Fitting an antibody to a glutaredoxin-like protein

A protein surface that mixes charged and oily side chains poses an awkward chemical problem. Covering the oily groups is favorable, but covering a charge strips away its water, a cost that a polar partner has to repay. The site on this target, a glutaredoxin-like protein from jawed vertebrates, was such a mixture, with arginines, lysines and acidic residues lying among phenylalanines and leucines.

The target sequence was: MLWLQGNSMPLARSAFGLFLRNCSASKTTLPVLTLFTKDPCPLCDEAKEVLKPYKNRFILQEVNITLPENSVWYERYKFDIPVFHLNGQFLMMHRVNTSKLEKQLLKLEQQSTGG

The starting antibody Fv was: VH: EVQLVESGGGLVQPGGSLRLSCAASGFYLEYIQMNWVRQAPGKGLEWVGEIEDFDFEVTTHYAESVKGRFTISRDDSKNSLYLQMNSLKTEDTAVYYCARLVGSGYSGDDHHGAQIPWGQGTTVTVSS VL: DIVMTQTPLSLSVTPGQPASISCKSSQSLVDDPGNNELNWVLQKPGQSPQRLIYEASNRDSGVPDRFSGSGSGTDFTLKISRVEAEDVGVYYCMQILELTTFGQGTKLEIK

Predicted structure:
């Protein structure tokens, strides 16, 4: 049943899911910003510092691409971390682009207040 | 191995058209900001244009000298980048490179420290 | 467009001696996180360009430590502490903050 709730996204299904079955499901939910990373990753650490002013506007999910369960992401992003997806869709890589992030957060926040 | 290979260059008359290709291997082009750079004989490097993913869309930008005449596209299923060149002028004569110009390296680390080598380029000659 | 100005445009150096190349931008190359979006590229005779330095001061893998980059904002320098015969070629600075523009190039020769 849970995958019938989800979006049609390939492997990156949000923990948000289509059909969260609690009585307050109509509340505004924060988007998920996924950081593809490894240990150590100094550029990833720098990116997180840039993200601090925005921390209340998204849920940060870190995916360590060197873990065995993440081998698809390792092969895809091994030369490009940090990589960011927003709600499962590619947003930016290498450095945080605050203009892209702000634009997308505002778009999503407006959709949430309309819904 | 990580590689970029340009092709499609040749001799063309002014006003003609050519389509250059750039095949990538060893890495994925999808979402990567990619560039075309050219070098006229005996001259310096000149940026031609870029393709990037912005706001969940593919976006392109061009140097003023080629705007309206050149179009960059990407075919992710073929892992290839293209430069469509129309209304060619003699001043477009150059070696054309596809290149990844943006990318921070973490020296000694395989996640962003490896530079993608420039290819050999492909030569375009615009001459009557 | 951000204009990149290199000096000198030509440099003749005795082997083993230092070399220094200046690059100035028409506006600051500092991005929002505070990084300088300035690269140095070398094109050896008959070869494709290759990046040496990124973000003003970081050497790419495999680049000898005799190469160093410095500077911030609008003023940048590439130094070679001891020039060797294989260092000949044309050196370009380039900015990637707003689109991409190259300096005119500095041709390094051995005298």
């Amino acid at each position: 049943m849970l995958w019938l709730q989800g979006n049609s996204m390939p492997l990156a299904r949000s923990a948000f899911g289509l059909f969260l079955r609690n009585c307050s499901a109509s509340k505004t939910t924060l988007p998920v910003l996924t950081l593809f990373t490894k240990d150590p990753c100094p550029l990833c650490d720098e990116a997180k510092e840039v993200l601090k002013p925005y921390k209340n506007r998204f849920i940060l999910q870190e995916v360590n691409i060197t873990l065995p369960e993440n081998s698809v992401w390792y092969e895809r992003y091994k030369f490009d971390i940090p990589v960011f997806h927003l709600n499962g869709q590619f947003l930016m890589m290498h450095r945080v682009n605050t203009s892209k992030l702000e634009k997308q957060l505002l778009k999503l926040e407006q959709q949430s207040t309309g819904g | 191995e990580v590689q970029l290979v340009e092709s499609g260059g040749g001799l063309v008359q002014p006003g003609g058209s050519l389509r250059l290709s750039c095949a990538a291997s060893g890495f994925y082009l999808e979402y990567i900001q990619m560039n075309w750079v050219r070098q006229a004989p005996g001259k310096g490097l000149e940026w031609v244009g870029e393709i990037e993913d912005f706001d969940f869309e593919v976006t392109t930008h061009y140097a003023e000298s080629v705007k309206g005449r050149f179009t960059i596209s990407r075919d992710d299923s073929k892992n290839s980048l293209y430069l469509q060149m129309n209304s060619l002028k003699t001043e477009d004569t150059a070696v054309y490179y596809c290149a990844r110009l943006v990318g921070s390296g973490y020296s000694g680390d395989d996640h962003h420290g490896a530079q993608i080598p420039w290819g050999q380029g492909t030569t375009v000659t615009v001459s009557s | 467009d951000i204009v990149m100005t290199q000096t000198p445009l030509s440099l003749s150096v005795t082997p083993g001696q230092p070399a220094s190349i200046s690059c100035k931008s028409s506006q600051s190359l500092v991005d929002d996180p505070g990084n300088n979006e300035l690269n140095w590229v070398l094109q050896k005779p008959g070869q494709s360009p290759q990046r040496l330095i990124y973000e003003a001061s970081n050497r790419d893998s495999g680049v000898p430590d005799r190469f160093s980059g410095s500077g911030s904002g609008t003023d940048f320098t590439l130094k070679i502490s001891r020039v060797e015969a294989e260092d000949v070629g044309v050196y370009y600075c380039m900015q990637i903050l707003e689109l991409t523009t190259f300096g005119q190039g500095t041709k390094l020769e051995i005298k």

All the structures and changes in binding described here came from computation, and none was measured. Each design was made from the best one so far, called the template, and compared with it. Antibody residues carry a VH or VL label and are numbered sequentially along each chain, not by an antibody scheme.

The first design changed VH histidine 112 to tyrosine, in CDR-H3. Taken alone, this variant was predicted to bind about as tightly as the template. The histidine had only grazed the target's stretch from Lys78 to Ile81, whereas the tyrosine rested against Phe79. That closer aromatic contact brought no clear benefit, and the change was not kept.

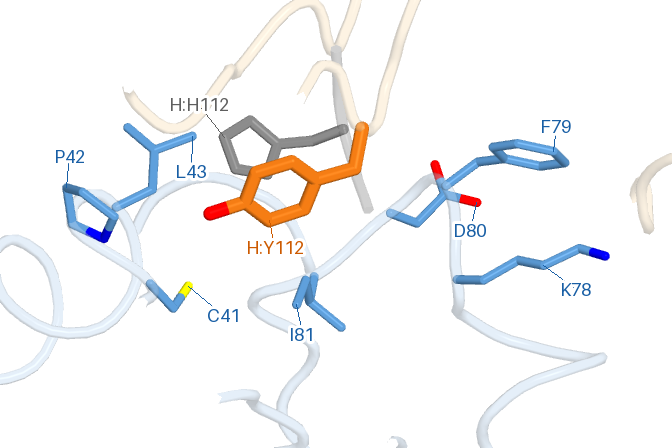
VH histidine 112 to tyrosine, with the old side chain in gray, the new one in orange and target residues, including Lys78, Phe79, Asp80 and Ile81, in blue. These views use one predicted model apiece and draw its polar contacts as dashes; the text goes by what most predictions agree on, which may be fewer bonds.

With VH histidine 112 changed to glutamate, the antibody's hold was expected to stay about the same. The glutamate found no lasting partner, the antibody shifted on the target, and VH Tyr28 came against the target's Glu75. The template stayed as it was.

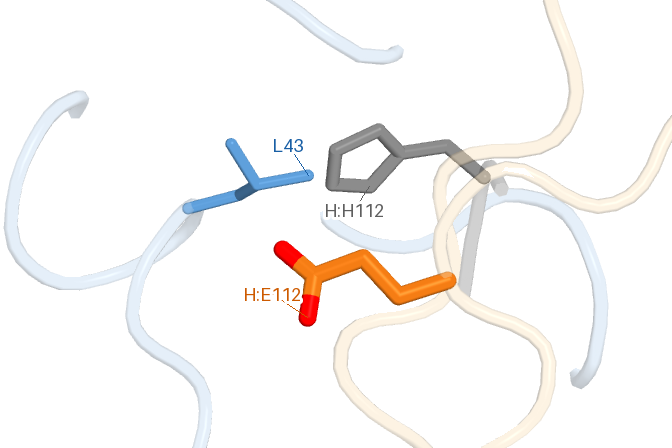
VH histidine 112 to glutamate, with the old antibody laid onto the new pose and target Leu43 drawn.

Elsewhere in CDR-H3, changing VH tyrosine 106 to arginine kept modelled binding roughly steady. The tyrosine had made no consistent contact, while the arginine lay against the target's Leu43 and formed a salt bridge with Glu46. It also sat close to the target's Arg95, so repulsion may have offset the attraction. VH Tyr28 gained contact with target Glu75, and VH Asp55 lost its packing against target Lys103. The tyrosine was retained.

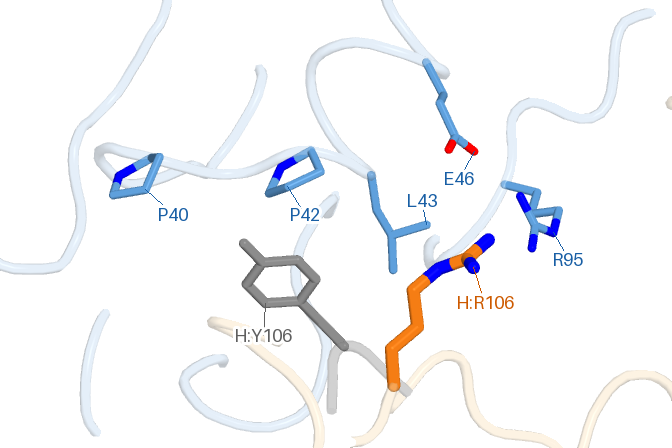
VH tyrosine 106 to arginine, with target Leu43, Glu46 and Arg95.

Predicted affinity stayed about the same when VH histidine 112 was changed to phenylalanine. The new ring made no stable contact in place of histidine's light touch, and it was not adopted. With aromatic and acidic replacements faring alike, this position seemed to contribute little.

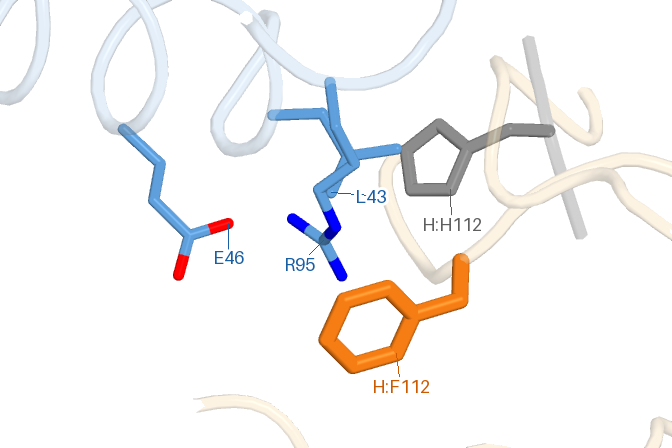
VH histidine 112 to phenylalanine, with the old antibody laid onto the new pose and target Leu43, Glu46 and Arg95 drawn.

For the change of VH serine 104 to isoleucine, in CDR-H3, computed affinity rose sharply. The small, polar serine had scarcely reached the target's Leu43, His94 and Arg95, and isoleucine packed against them all. Its branched hydrocarbon probably suited a surface made from a leucine, a histidine ring and the carbon stem of an arginine. In addition, VL Asp32 gained a hydrogen bond to the backbone of target Ser99, and VL Asn35 settled against target Arg95. This design became the template.

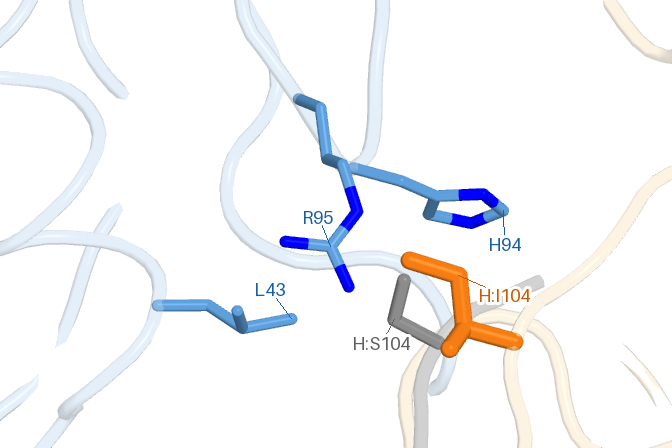
VH serine 104 to isoleucine, with target Leu43, His94 and Arg95.

With VH glutamine 115 changed to lysine, predicted engagement with the target strengthened. This CDR-H3 glutamine had lacked a regular partner, but the lysine lay against the target's Phe79. Lysine's long carbon chain and positive tip can both suit an aromatic ring, which may explain the gain. It came despite the loss of a salt bridge from VH Asp110 to target Lys38 and of hydrogen bonds from VL Asp32 to target Thr98 and Ser99. The lysine was carried forward.

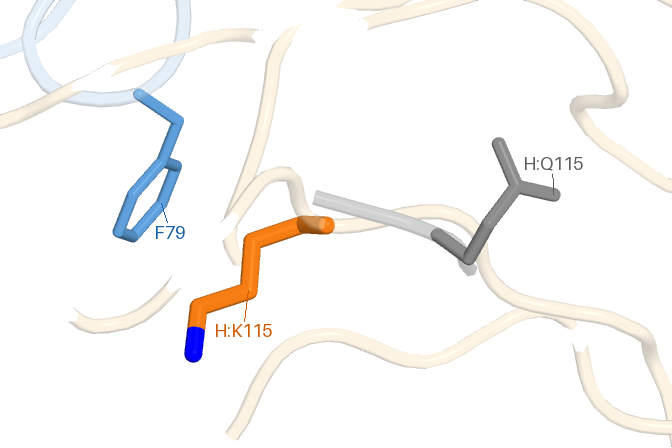
VH glutamine 115 to lysine, with target Phe79.

On its own, changing VH isoleucine 104 to tyrosine was predicted to weaken binding. The tyrosine still packed against the target's His94 and Arg95, but the backbone hydrogen bond to His94 was gone. The larger ring may have kept the loop from seating as well. New contacts from VH Phe27 to target Phe79 and from VH Arg100 to target His94 did not compensate, so isoleucine stayed.

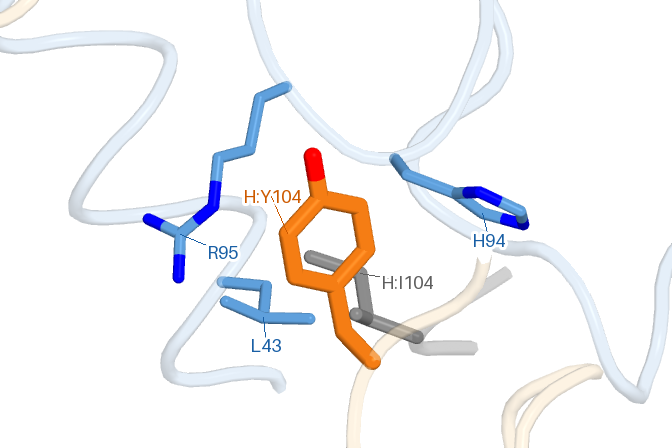
VH isoleucine 104 to tyrosine, with target Leu43, His94 and Arg95.

The next design combined VH aspartate 53 to histidine, in CDR-H2, with VL proline 33 to aspartate and VL asparagine 35 to tyrosine, in CDR-L1. With these present, the antibody's hold was expected to tighten. In the template, the old residues had only brushed the target's Lys100, Val96 and Arg95, respectively. Now VH His53 leaned on target Phe90, VL Asp33 sat against target Thr98 and hydrogen-bonded to its backbone and side chain, and VL Tyr35 both packed against and hydrogen-bonded to target Arg95. Turning glancing contacts into close ones probably helped, though no single change could be credited. All three entered the template.

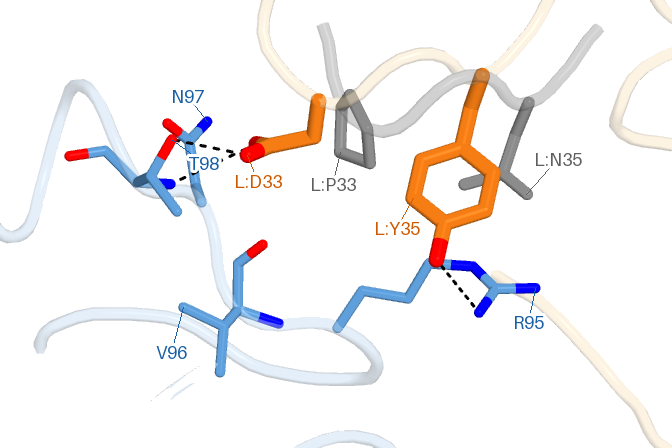
VL proline 33 to aspartate and VL asparagine 35 to tyrosine, with target Arg95, Val96, Asn97 and Thr98.

Back in CDR-H3, changing VH glycine 113 to threonine left modelled binding about level. Like the glycine, the threonine only skimmed the target's Phe79. There was apparently room for a small side chain but little for it to do, and glycine was retained.

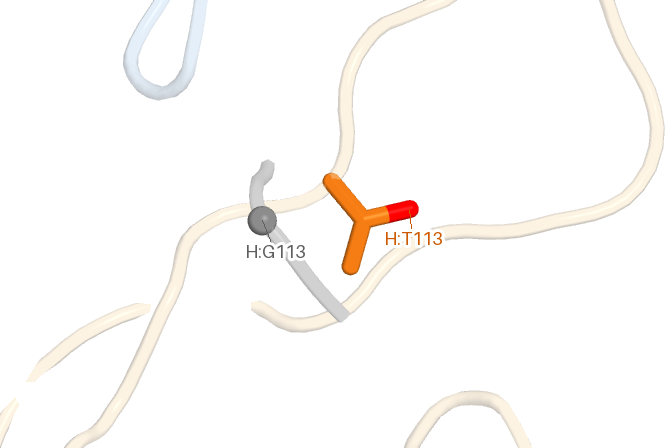
VH glycine 113 to threonine, with the old antibody laid onto the new pose and no target residue close enough to draw.

Predicted affinity hardly moved when VH histidine 111 was changed to leucine in the same loop. A faint contact with the target's Lys38 gave way to equally faint ones with Tyr74 and Lys78, while VH Tyr31 came away from target Tyr77. The leucine probably buried too little surface to matter, and it was not kept.

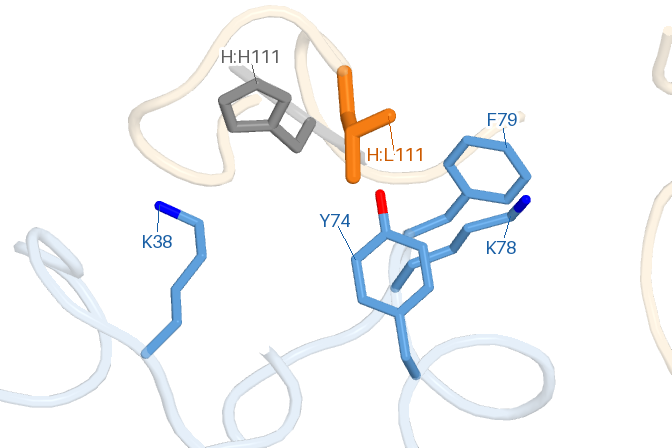
VH histidine 111 to leucine, with target Lys38, Tyr74, Lys78 and Phe79.

Another design changed VH glycine 26 to threonine in CDR-H1, along with VH glycine 103 to glutamate and VH glycine 113 to proline in CDR-H3. Its computed affinity fell relative to the template. VH Thr26 and VH Glu103 remained at the fringes of target Phe79 and His94, respectively, and VH Pro113 lost glycine's slight contact with Phe79. Packing also disappeared between VH Val2 and target Phe79, VH Tyr31 and target Tyr77, and VH Asp55 and target Lys103. Glycine permits backbone shapes that other residues resist, so the loops may have been strained. The set was dropped.

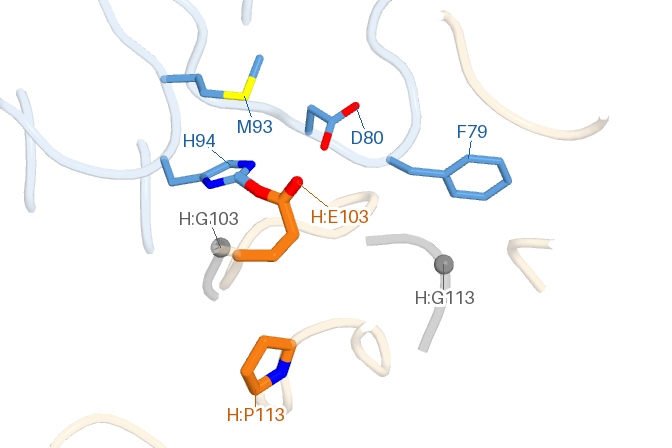
VH glycine 103 to glutamate and VH glycine 113 to proline, with target Phe79, Asp80, Met93 and His94.

When VL tyrosine 35 was changed to glutamate, predicted engagement faded. An acid might seem a natural partner for the target's Arg95, but the glutamate made no lasting contact, giving up the tyrosine's hydrogen bond and packing. VH Ile32 also parted from target Met93, and VH Tyr106 from target Leu43. Reach and a broad ring seemed to matter more here than opposite charge, and tyrosine stayed.

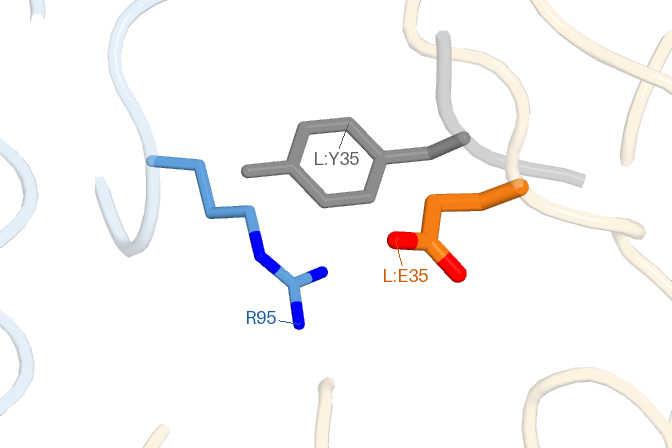
VL tyrosine 35 to glutamate, with target Arg95.

Taken alone, VH glycine 103 to threonine gave a variant predicted to bind less tightly than the template. Both residues made only marginal contact with the target's His94, but the surrounding interface rearranged. VH Phe27 and VH His111 gained packing against target Phe79, while VH Tyr31, VH Ile32 and VH Phe56 lost it with target Tyr77, Met93 and Leu86, respectively. The loop may have needed glycine's small size or flexibility, which would also fit the earlier design carrying glutamate here. Glycine was kept.

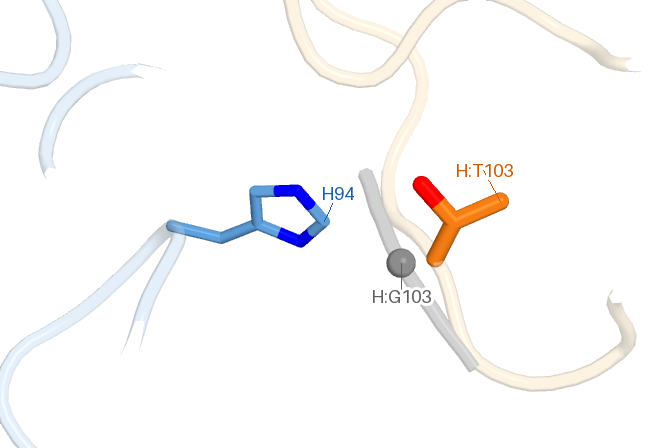
VH glycine 103 to threonine, with target His94.

With VH tyrosine 28 changed to phenylalanine, in CDR-H1, the antibody's grip was expected to hold. Either ring lay against the target's Glu75 and Arg76, suggesting that the hydroxyl added little. The template was left unchanged.

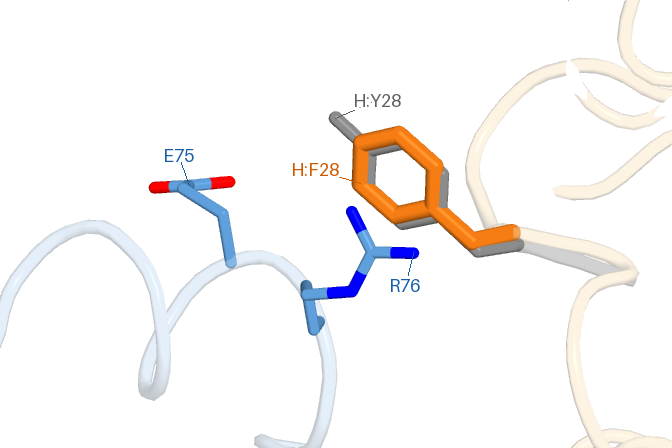
VH tyrosine 28 to phenylalanine, with target Glu75 and Arg76.

At the base of CDR-H3, changing VH arginine 100 to histidine lowered modelled binding. Arginine had formed a salt bridge with the target's Asp80 and a hydrogen bond to His94, whereas the replacement only brushed His94. Being shorter and mostly uncharged, histidine probably could supply neither the reach nor the charge. Arginine remained.

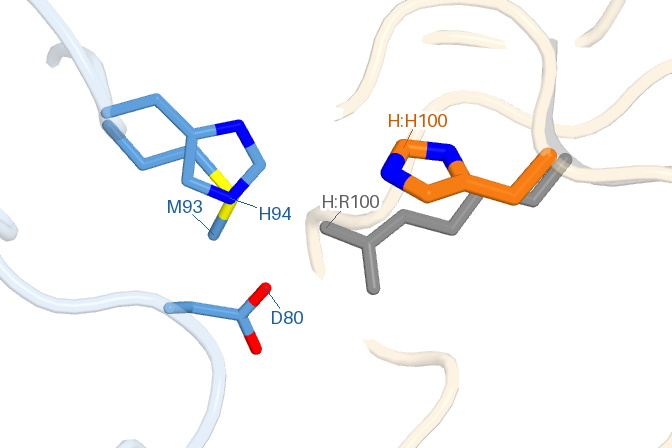
VH arginine 100 to histidine, with target Asp80, Met93 and His94.

A further design combined VH tyrosine 31 to valine in CDR-H1, VH aspartate 55 to glutamine in CDR-H2 and VL glutamate 55 to tryptophan in CDR-L2. Predicted affinity went down steeply. VH Val31 kept contact with target Phe90 but not Tyr77. VH Gln55 hydrogen-bonded to the target's Phe90 backbone and lay against Gln104, giving up the salt bridge to Lys103 and the hydrogen bond to Gln104. VL Trp55 rested on target Arg95 where there had been a salt bridge.

Elsewhere, VH Tyr106 gained contacts with target Lys38, Phe79 and Ile81, while VH Tyr28 and VH Phe56 lost some packing. The missing charge pairs were a plausible cause of the drop, although the changes were not tested separately. None was kept.

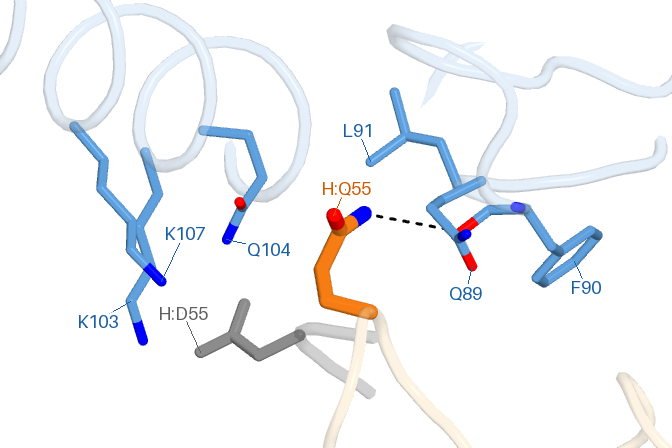
VH aspartate 55 to glutamine, with target Phe90, Lys103 and Gln104.

With VL aspartate 33 changed to tyrosine, computed engagement weakened. The aspartate had hydrogen-bonded to the backbone and side chain of the target's Thr98, while the tyrosine instead lay against Val96 and bonded to its backbone. VL Tyr35 gained a hydrogen bond to target Glu46, but VL Asp32 lost its bond to target Ser99. A compact carboxylate often suits the exposed backbone at the start of a helix, which may be why aspartate fitted beside Thr98. It stayed in place.

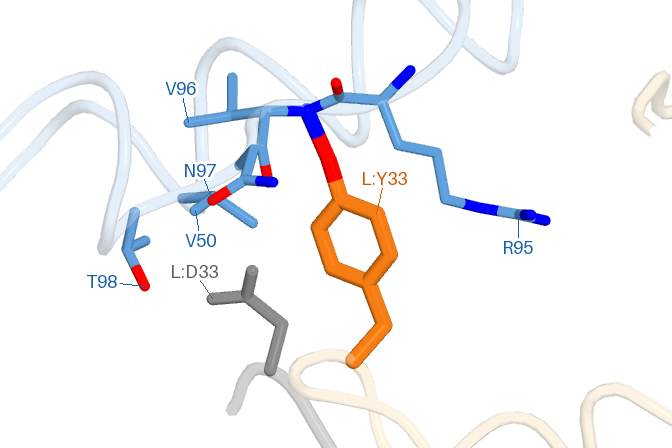
VL aspartate 33 to tyrosine, with target Arg95, Val96, Asn97 and Thr98.

The best design overall carried VH aspartate 53 to histidine, VH serine 104 to isoleucine, VH glutamine 115 to lysine, VL proline 33 to aspartate and VL asparagine 35 to tyrosine. It was predicted to bind far better than the start, and its interface was modelled with confidence.

Its sequence was: VH: EVQLVESGGGLVQPGGSLRLSCAASGFYLEYIQMNWVRQAPGKGLEWVGEIEHFDFEVTTHYAESVKGRFTISRDDSKNSLYLQMNSLKTEDTAVYYCARLVGIGYSGDDHHGAKIPWGQGTTVTVSS VL: DIVMTQTPLSLSVTPGQPASISCKSSQSLVDDDGYNELNWVLQKPGQSPQRLIYEASNRDSGVPDRFSGSGSGTDFTLKISRVEAEDVGVYYCMQILELTTFGQGTKLEIK

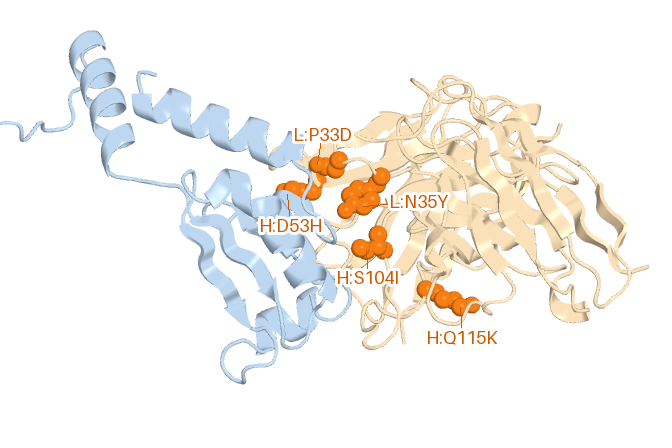
The whole final complex, with the target in pale blue, the antibody in pale orange and the side chains that differ from the start as orange spheres.

The predictions favored a binder that fitted closely around the target's His94 and Arg95. That meant a branched hydrophobic side chain at VH 104, also reaching target Leu43, and a tyrosine at VL 35 to pack and hydrogen-bond against Arg95. They also favored a long, positive arginine at VH 100 for target Asp80, and a short hydrogen-bond acceptor, aspartate, at VL 33 for target Thr98. Lysine was preferred to glutamine at VH 115, although its contact with target Phe79 did not persist in the final model. Acids at VH 55 and VL 55, paired with target Lys103 and Arg95, and histidine at VH 53 had support only from combined changes.

Around this center, the favored design laid VH Tyr31 and VH Phe56 over the patch around target Phe90 and VH Ile32 against target Met93. It met target Arg76 with VH Glu30 and an aromatic ring at VH 28, either tyrosine or phenylalanine. Single changes at VH 106 and VH 111 to 113 offered little. The predictions argued against replacing the glycine at VH 103, putting a bulky tyrosine at VH 104 or VL 33, giving up the salt bridge at VH 100, or trading the ring at VL 35 for an acid simply because an arginine lay nearby.